A nanobody against an actinomycete oxidoreductase

Target, an oxidoreductase from Actinomycetes (possibly one domain of it): MGLFDALRRRKGKGAPKRGKPGTLRGVSPADLDHLDRWAATHRGVEAYVEPRTTVTDTTVVLVAHDGEWTRRRIGSLETAQKFGRKRSIPVYEVAKTGYPKRMRQYTERQRLLRKKAQRERDTKPD

Starting nanobody, numbered sequentially along the chain: QLQLVESGGGLVQPGGSLRLSCEASGFTSDSSDNAWYRQAPGKQRELVAFIYYLDKTEYADSVKGRFTISRDNAKNTVYLQMNSLRPEDTAIYYCAKIVLDARYGAIVYWGKGTPVTVSS

A model of the two together, with the target as the first chain:
């Protein structure tokens, strides 16, 4: 479930709802289920909470030891803290700590690997 | 002085293309999200495209496959490439920058808007 779905709901009109009737506002069962499975399948996970704004809902970024990450809505800081306590995952507020270096490093490595793969397809070996 | 300035709007025929630019000045951090919004007459402002810090992108269903958001950090500029334009894309387009703030969590900065008209 992406940020756009959250933003459309907060703006009130138009887009079909993605969540089931009766789900918590700003958080769907699918979002929580994804976070749960992701945390269970990755090592060294830490949680970084992104604040609510006039244009975004509260989201959490889970970051694994190698910098791989996933982002989903979480509803509130309190819910993120409960999520972390249940799973022994430390929870940080990104506005206070920033994002961890390994997240940027992982993202840059993935970008470079994609660029190398693209060049190899586009250029003929001579 | 913190400022966002949009450019590239104008009048275009249906099926045409435009590239909007949003140049940011005075900001000291590059760990921000960026977005494009639009507002047609008599309607609420709606999200068009979003680019997360570290370049993950998302789009409104109505523009998927036609619009592309991108960012050039060296130029402090965010772009919206709009292809296959339709009359219903007519709106004032605003860029937004979401900047983290230790006191307030985050602050949203808005540009003044650039008008786009798609008509025969």

None of these binders was made or assayed; all structures and binding effects are predictions.

The first mutant, Tyr52Glu + Gly105Val, sent computed binding sharply down. In the binder, Tyr52 of CDR2 had rested against target Arg71, while Gly105 of CDR3 grazed target Pro51 and Ala95. The mutant could not be placed reliably, and either the lost ring or the added bulk may have been responsible.

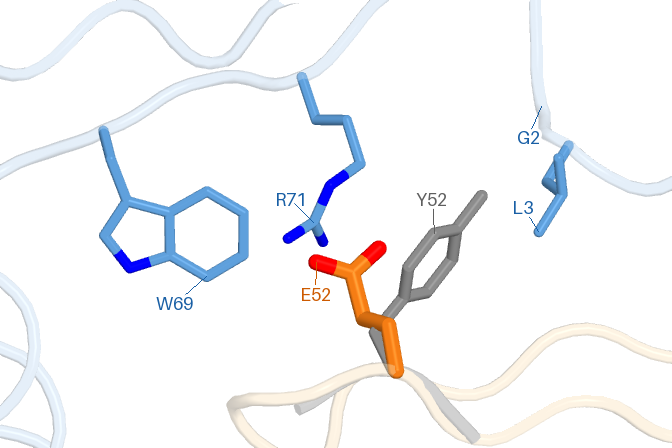
Tyr52Glu overlaid on the parent pose, with the old side chain gray, the new one orange and target residues, including Trp69 and Arg71, blue. Here and below, any dashes link polar atoms that lie close in one sampled model; only those that persist from model to model count as bonds in the text.

Tyr52Val + Glu58Thr weakened the modelled interaction and left the pose uncertain. Binder Glu58 had held no steady contact, so suspicion fell on position 52, where valine lacks the flat face that tyrosine can offer an arginine.

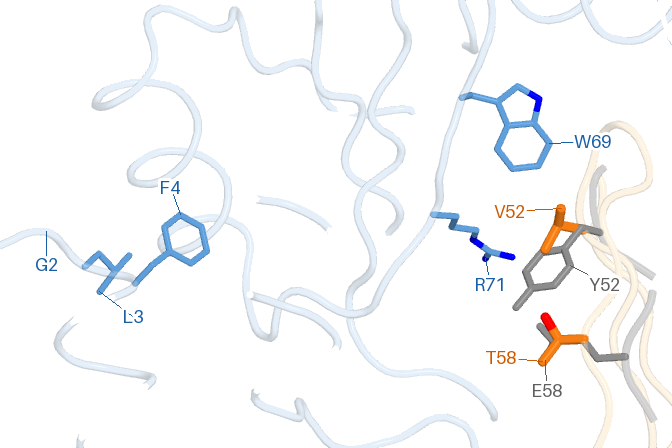
Tyr52Val + Glu58Thr, with target residues including Trp69 and Arg71.

With Asp30Pro + Asp55Leu, computed binding went down. Neither aspartate, in CDR1 and CDR2 respectively, had steadily touched the target, and no dependable pose emerged, so the contacts did not explain the loss.

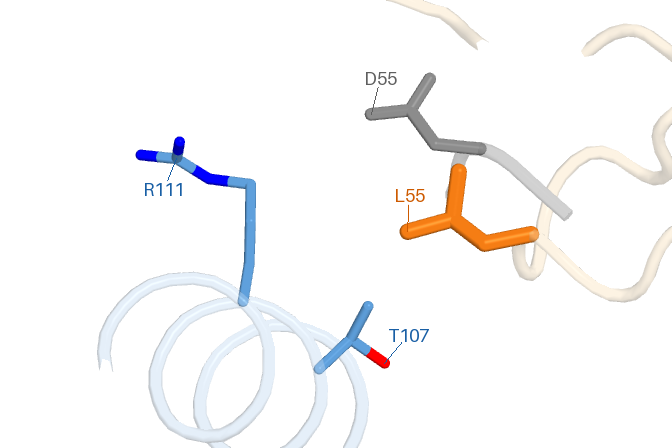
Asp55Leu, with target Thr107 and Arg111.

Leu54Ile + Ile98Tyr made the modelled interaction much weaker. Binder Leu54 had lain against Met103, Arg104 and Thr107 on a target helix, and binder Ile98 against Val55 in a target loop. Altered branching or a bulky ring may have spoiled the fit, though the new pose was unresolved.

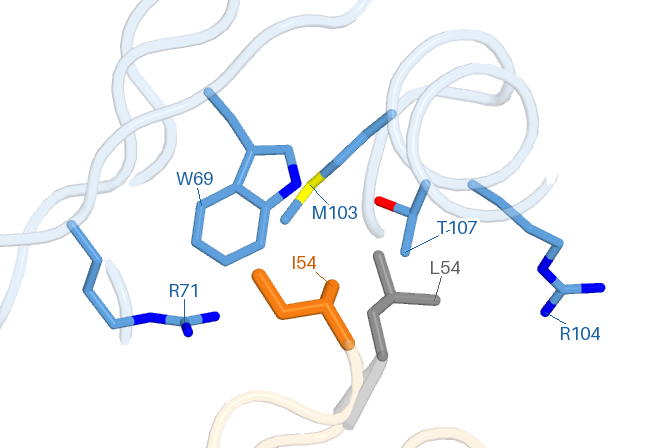
Leu54Ile overlaid on the parent pose, near target Met103, Arg104 and Thr107.

Computed binding fell with Tyr53Phe + Glu58Tyr. Binder Tyr53 had leaned on target Tyr99 and hydrogen-bonded to target Arg104. Losing its hydroxyl was a plausible cause, but the second swap and an uncertain pose left this unproven.

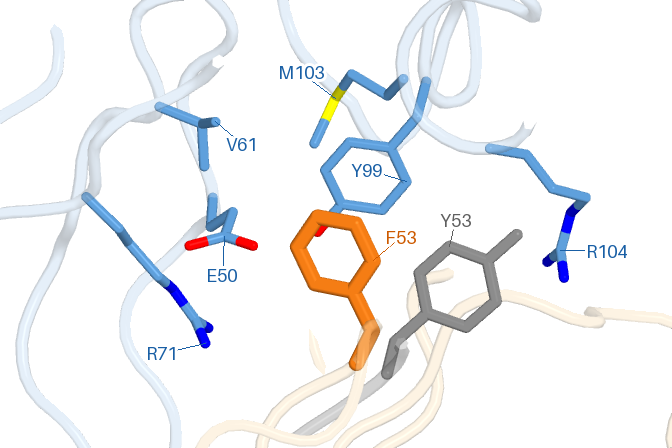
Tyr53Phe, with target residues including Tyr99, Met103 and Arg104.

Leu100Phe left computed binding about the same. The CDR3 ring kept leucine's contacts with target Pro51, Val94 and Ala95 and also reached target Glu50 and Tyr99. Other contacts appeared, including a salt bridge from binder Glu58 to target Arg73, yet they brought no net benefit and the swap was not kept.

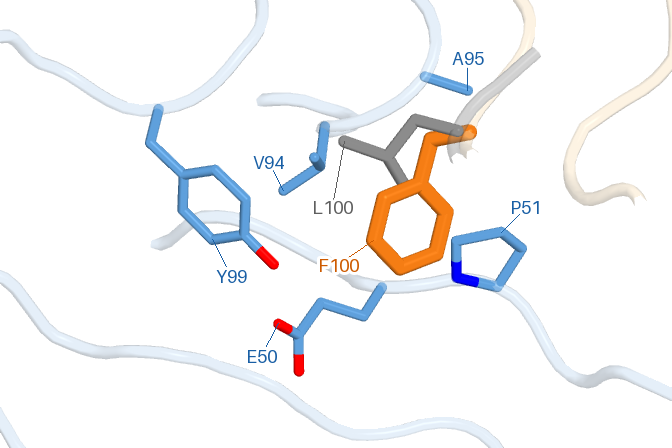
Leu100Phe, with target Glu50, Pro51, Val94, Ala95 and Tyr99.

The modelled interaction became far weaker with Tyr52Leu + Val108Tyr, and no clear pose was found. Binder Val108 had touched target Thr53 and Val55, where tyrosine may have been too large. This was also another loss on replacing binder Tyr52, suggesting that its ring mattered, although it was never changed alone.

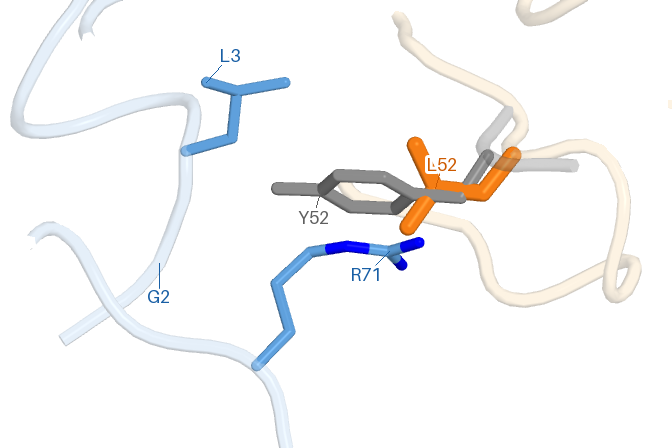
Tyr52Leu overlaid on the parent pose, with target Gly2, Leu3 and Arg71.

Leu54Gly + Tyr59Asn lowered computed binding. Glycine removed the side chain that had met the target helix around Met103, whereas binder Tyr59 had no regular partner. Lost nonpolar packing seemed the likelier cause, with no trustworthy pose to confirm it.

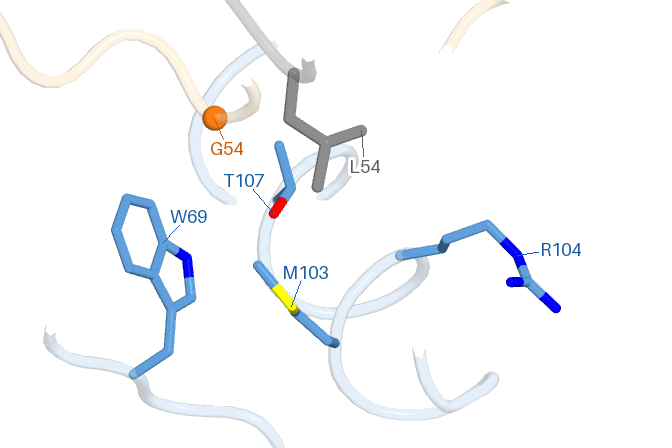
Leu54Gly, with target Trp69, Met103, Arg104 and Thr107.

Lys56Glu made the modelled interaction weaker. The CDR2 lysine had rested on target Trp69, close to the like charge of target Arg72. An acid might have been expected to suit that setting, but the pose became uncertain, and charge alone did not account for the result.

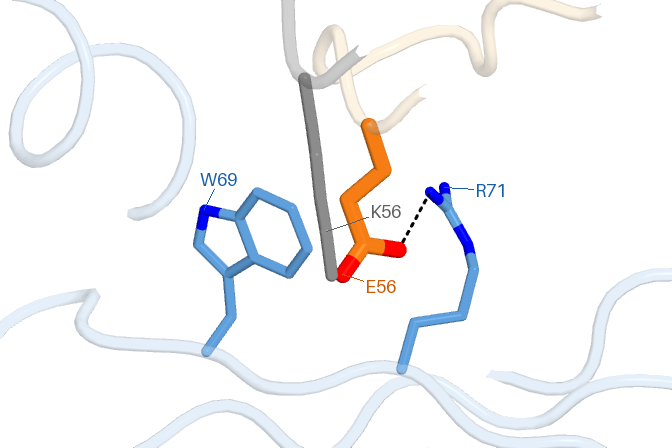
Lys56Glu, with target Trp69 and Arg71.

Asp33Tyr + Lys56Glu raised computed binding, and this mutant replaced the starting design as the parent sequence. Binder Glu56 stayed against target Trp69 and formed a salt bridge with target Arg71. In CDR1, Tyr33 brushed target Glu50, Thr56 and Tyr99, where aspartate had made no steady contact. The pose shifted, bringing binder Ala106 onto target Thr53 while binder Val108 and Trp110 lost their hold on that loop. Since Lys56Glu alone had been harmful, Asp33Tyr made the difference, perhaps by removing a negative charge near target Glu50.

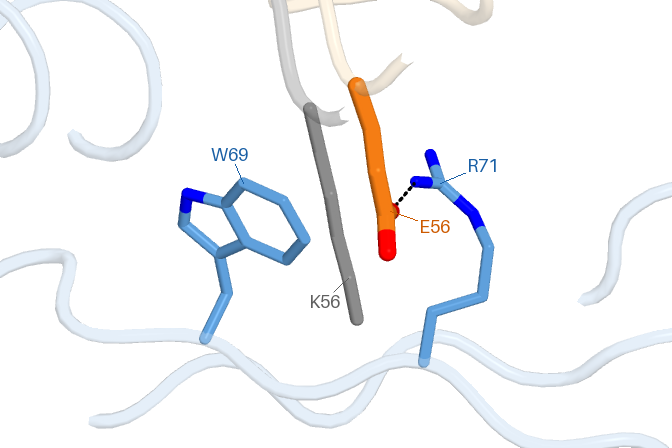
Lys56Glu in the double mutant, with target Trp69 and Arg71.

Computed binding dropped steeply with Leu100Gly + Gly105Ser. Binder Leu100 had covered the nonpolar patch of target Pro51, Val94 and Ala95, with binder Gly105 at its edge. The mutant had no settled pose; glycine probably left the patch bare, though serine may have contributed.

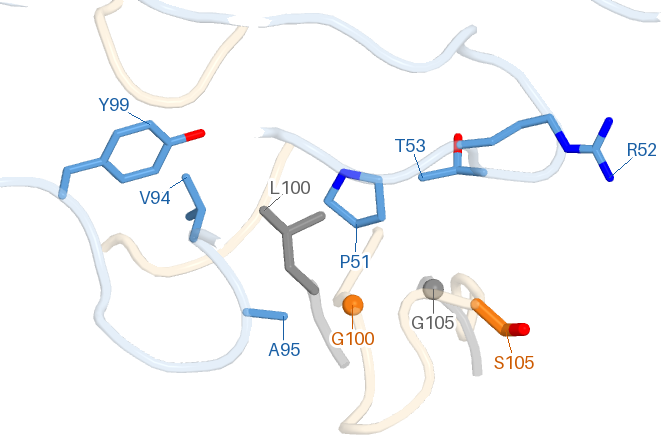
Leu100Gly + Gly105Ser overlaid on the parent pose, near target Pro51, Val94 and Ala95.

Leu54Lys + Gly105Arg greatly weakened the modelled interaction. In the parent sequence, Leu54 sat against target Trp69 and Met103, and Gly105 lightly touched target Pro51. Long, charged side chains presumably suited these nonpolar surroundings poorly, but their placement could not be established.

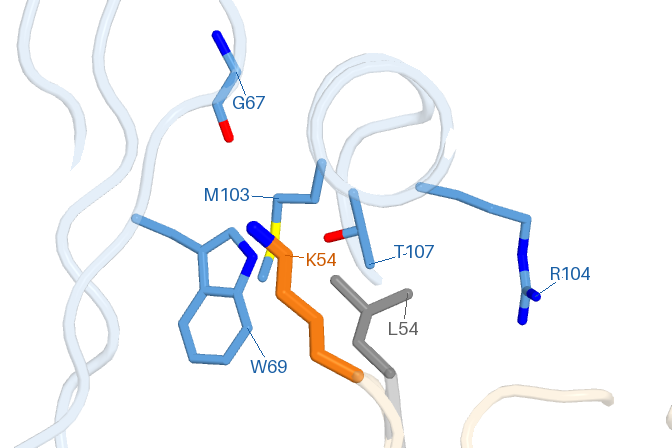
Leu54Lys overlaid on the parent pose, near target Trp69, Met103 and Arg104.

Tyr104Ser made the modelled interaction much stronger and was carried into the parent sequence. Neither residue at this CDR3 position made steady contact with the target. Elsewhere, binder Tyr53 gained packing against target Met103, and binder Glu56 against target Arg71. The effect may have been indirect, through the shape of the loop, since local contacts did not explain it.

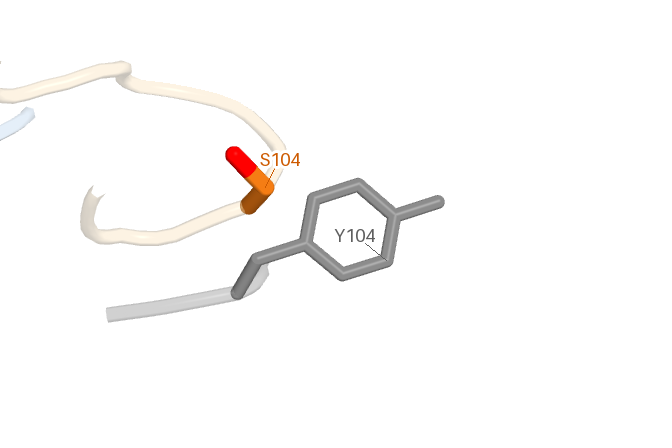
Tyr104Ser, with no target residue near enough to be drawn.

With Tyr33Asp + Leu100Phe, computed binding went far down and the pose became unreliable. Binder Tyr33 had by now settled against target Glu50. As Leu100Phe had been neutral earlier, the likelier cause was trading that ring for an acid near another acid.

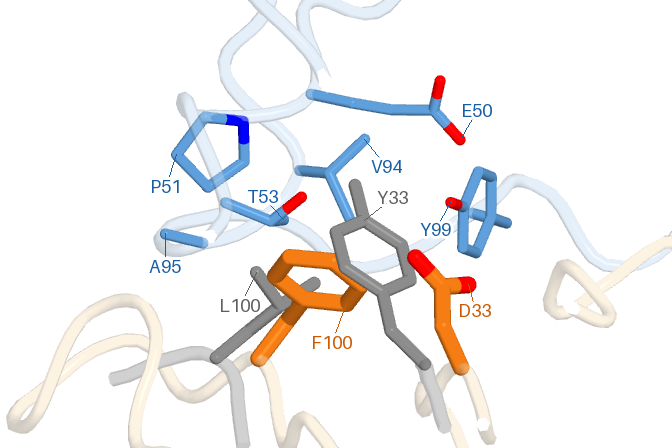
Tyr33Asp + Leu100Phe, with target residues including Glu50, Pro51 and Tyr99.

Tyr33Asp + Val108Asp left the modelled interaction much weaker. In a shifted pose, binder Asp108 hydrogen-bonded to the side chain and backbone of target Thr54, where valine had lacked a steady partner. Binder position 33, however, lost its contact with target Glu50, and the new bonds apparently could not compensate.

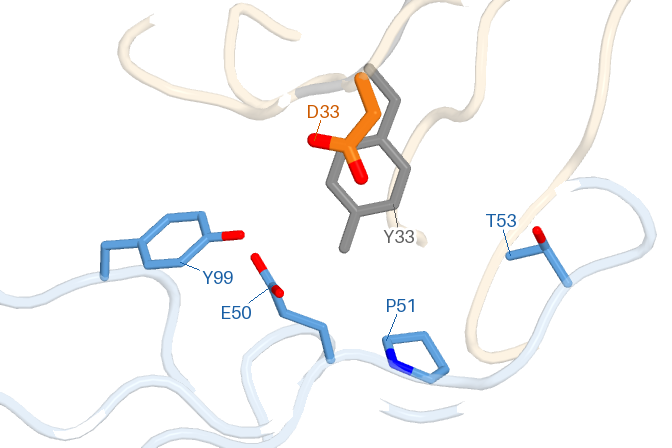
Tyr33Asp, with target Glu50, Pro51, Thr53 and Tyr99.

Leu100Phe, now on the updated parent sequence, left computed binding essentially unchanged and was not retained. The ring added target Tyr99 to leucine's contacts, while binder Glu56 lost its packing against target Arg71. The patch seemed to accept either nonpolar side chain.

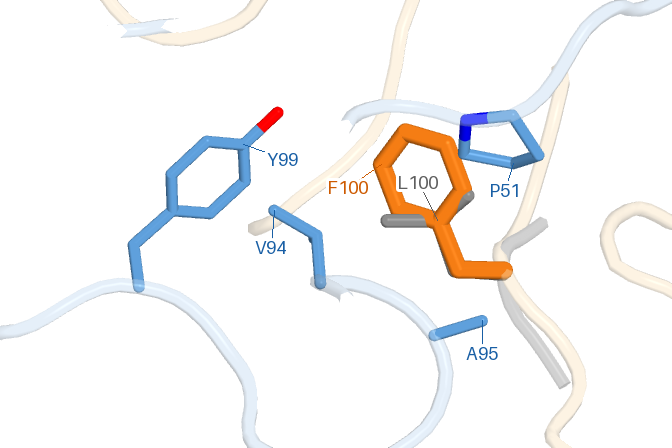
Leu100Phe, with target Pro51, Val94, Ala95 and Tyr99.

Computed binding went up with Leu100Phe + Val108Asp, and both swaps were kept. Binder Phe100 again reached target Tyr99, and binder Asp108 hydrogen-bonded to target Thr54. Binder Tyr52 and Ile98 gained contact with target Thr56 and Thr53 respectively, although some contacts were lost, including the salt bridge from binder Glu58 to target Arg73. Because Leu100Phe alone had been neutral, the gain pointed to Asp108 in this background, probably because a carboxylate can accept a hydrogen bond from threonine and valine cannot.

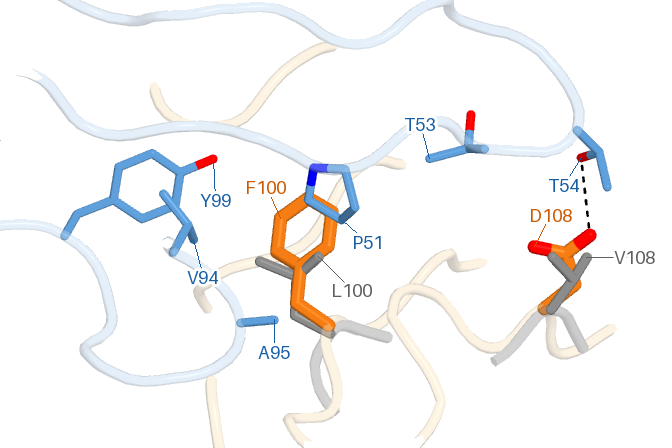
Leu100Phe + Val108Asp, with target residues including Pro51, Thr54 and Tyr99.

The best design carried Asp33Tyr + Lys56Glu + Leu100Phe + Tyr104Ser + Val108Asp, and its predicted binding was far stronger than that of the starting nanobody.

Its sequence: QLQLVESGGGLVQPGGSLRLSCEASGFTSDSSYNAWYRQAPGKQRELVAFIYYLDETEYADSVKGRFTISRDNAKNTVYLQMNSLRPEDTAIYYCAKIVFDARSGAIDYWGKGTPVTVSS

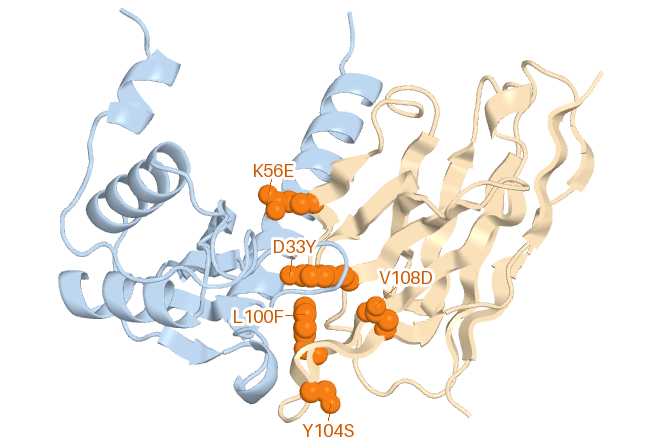
The whole final complex, with the target pale blue, the binder pale orange and the side chains that differ from the start as orange spheres.

Against this target, the predictions favored an aromatic and nonpolar CDR2 surface: binder Tyr52 against target Arg71, binder Tyr53 against target Tyr99 and Arg104, and binder Leu54 against target Trp69 and Met103. Every mutant that altered these positions lost computed binding, though each carried a second swap. In CDR3, position 100 appeared to need a sizeable nonpolar side chain, leucine or phenylalanine, over target Pro51, Val94 and Ala95.

Around that core, the predictions preferred tyrosine to aspartate at binder position 33, beside target Glu50, and serine to tyrosine at binder position 104. Acids at binder positions 56 and 108, facing target Arg71 and Thr54, featured in improved designs only when Tyr33 was present. The changes to avoid, on this computed evidence, were restoring Asp33, stripping or charging the binder's nonpolar contacts and, less certainly, enlarging its Gly105.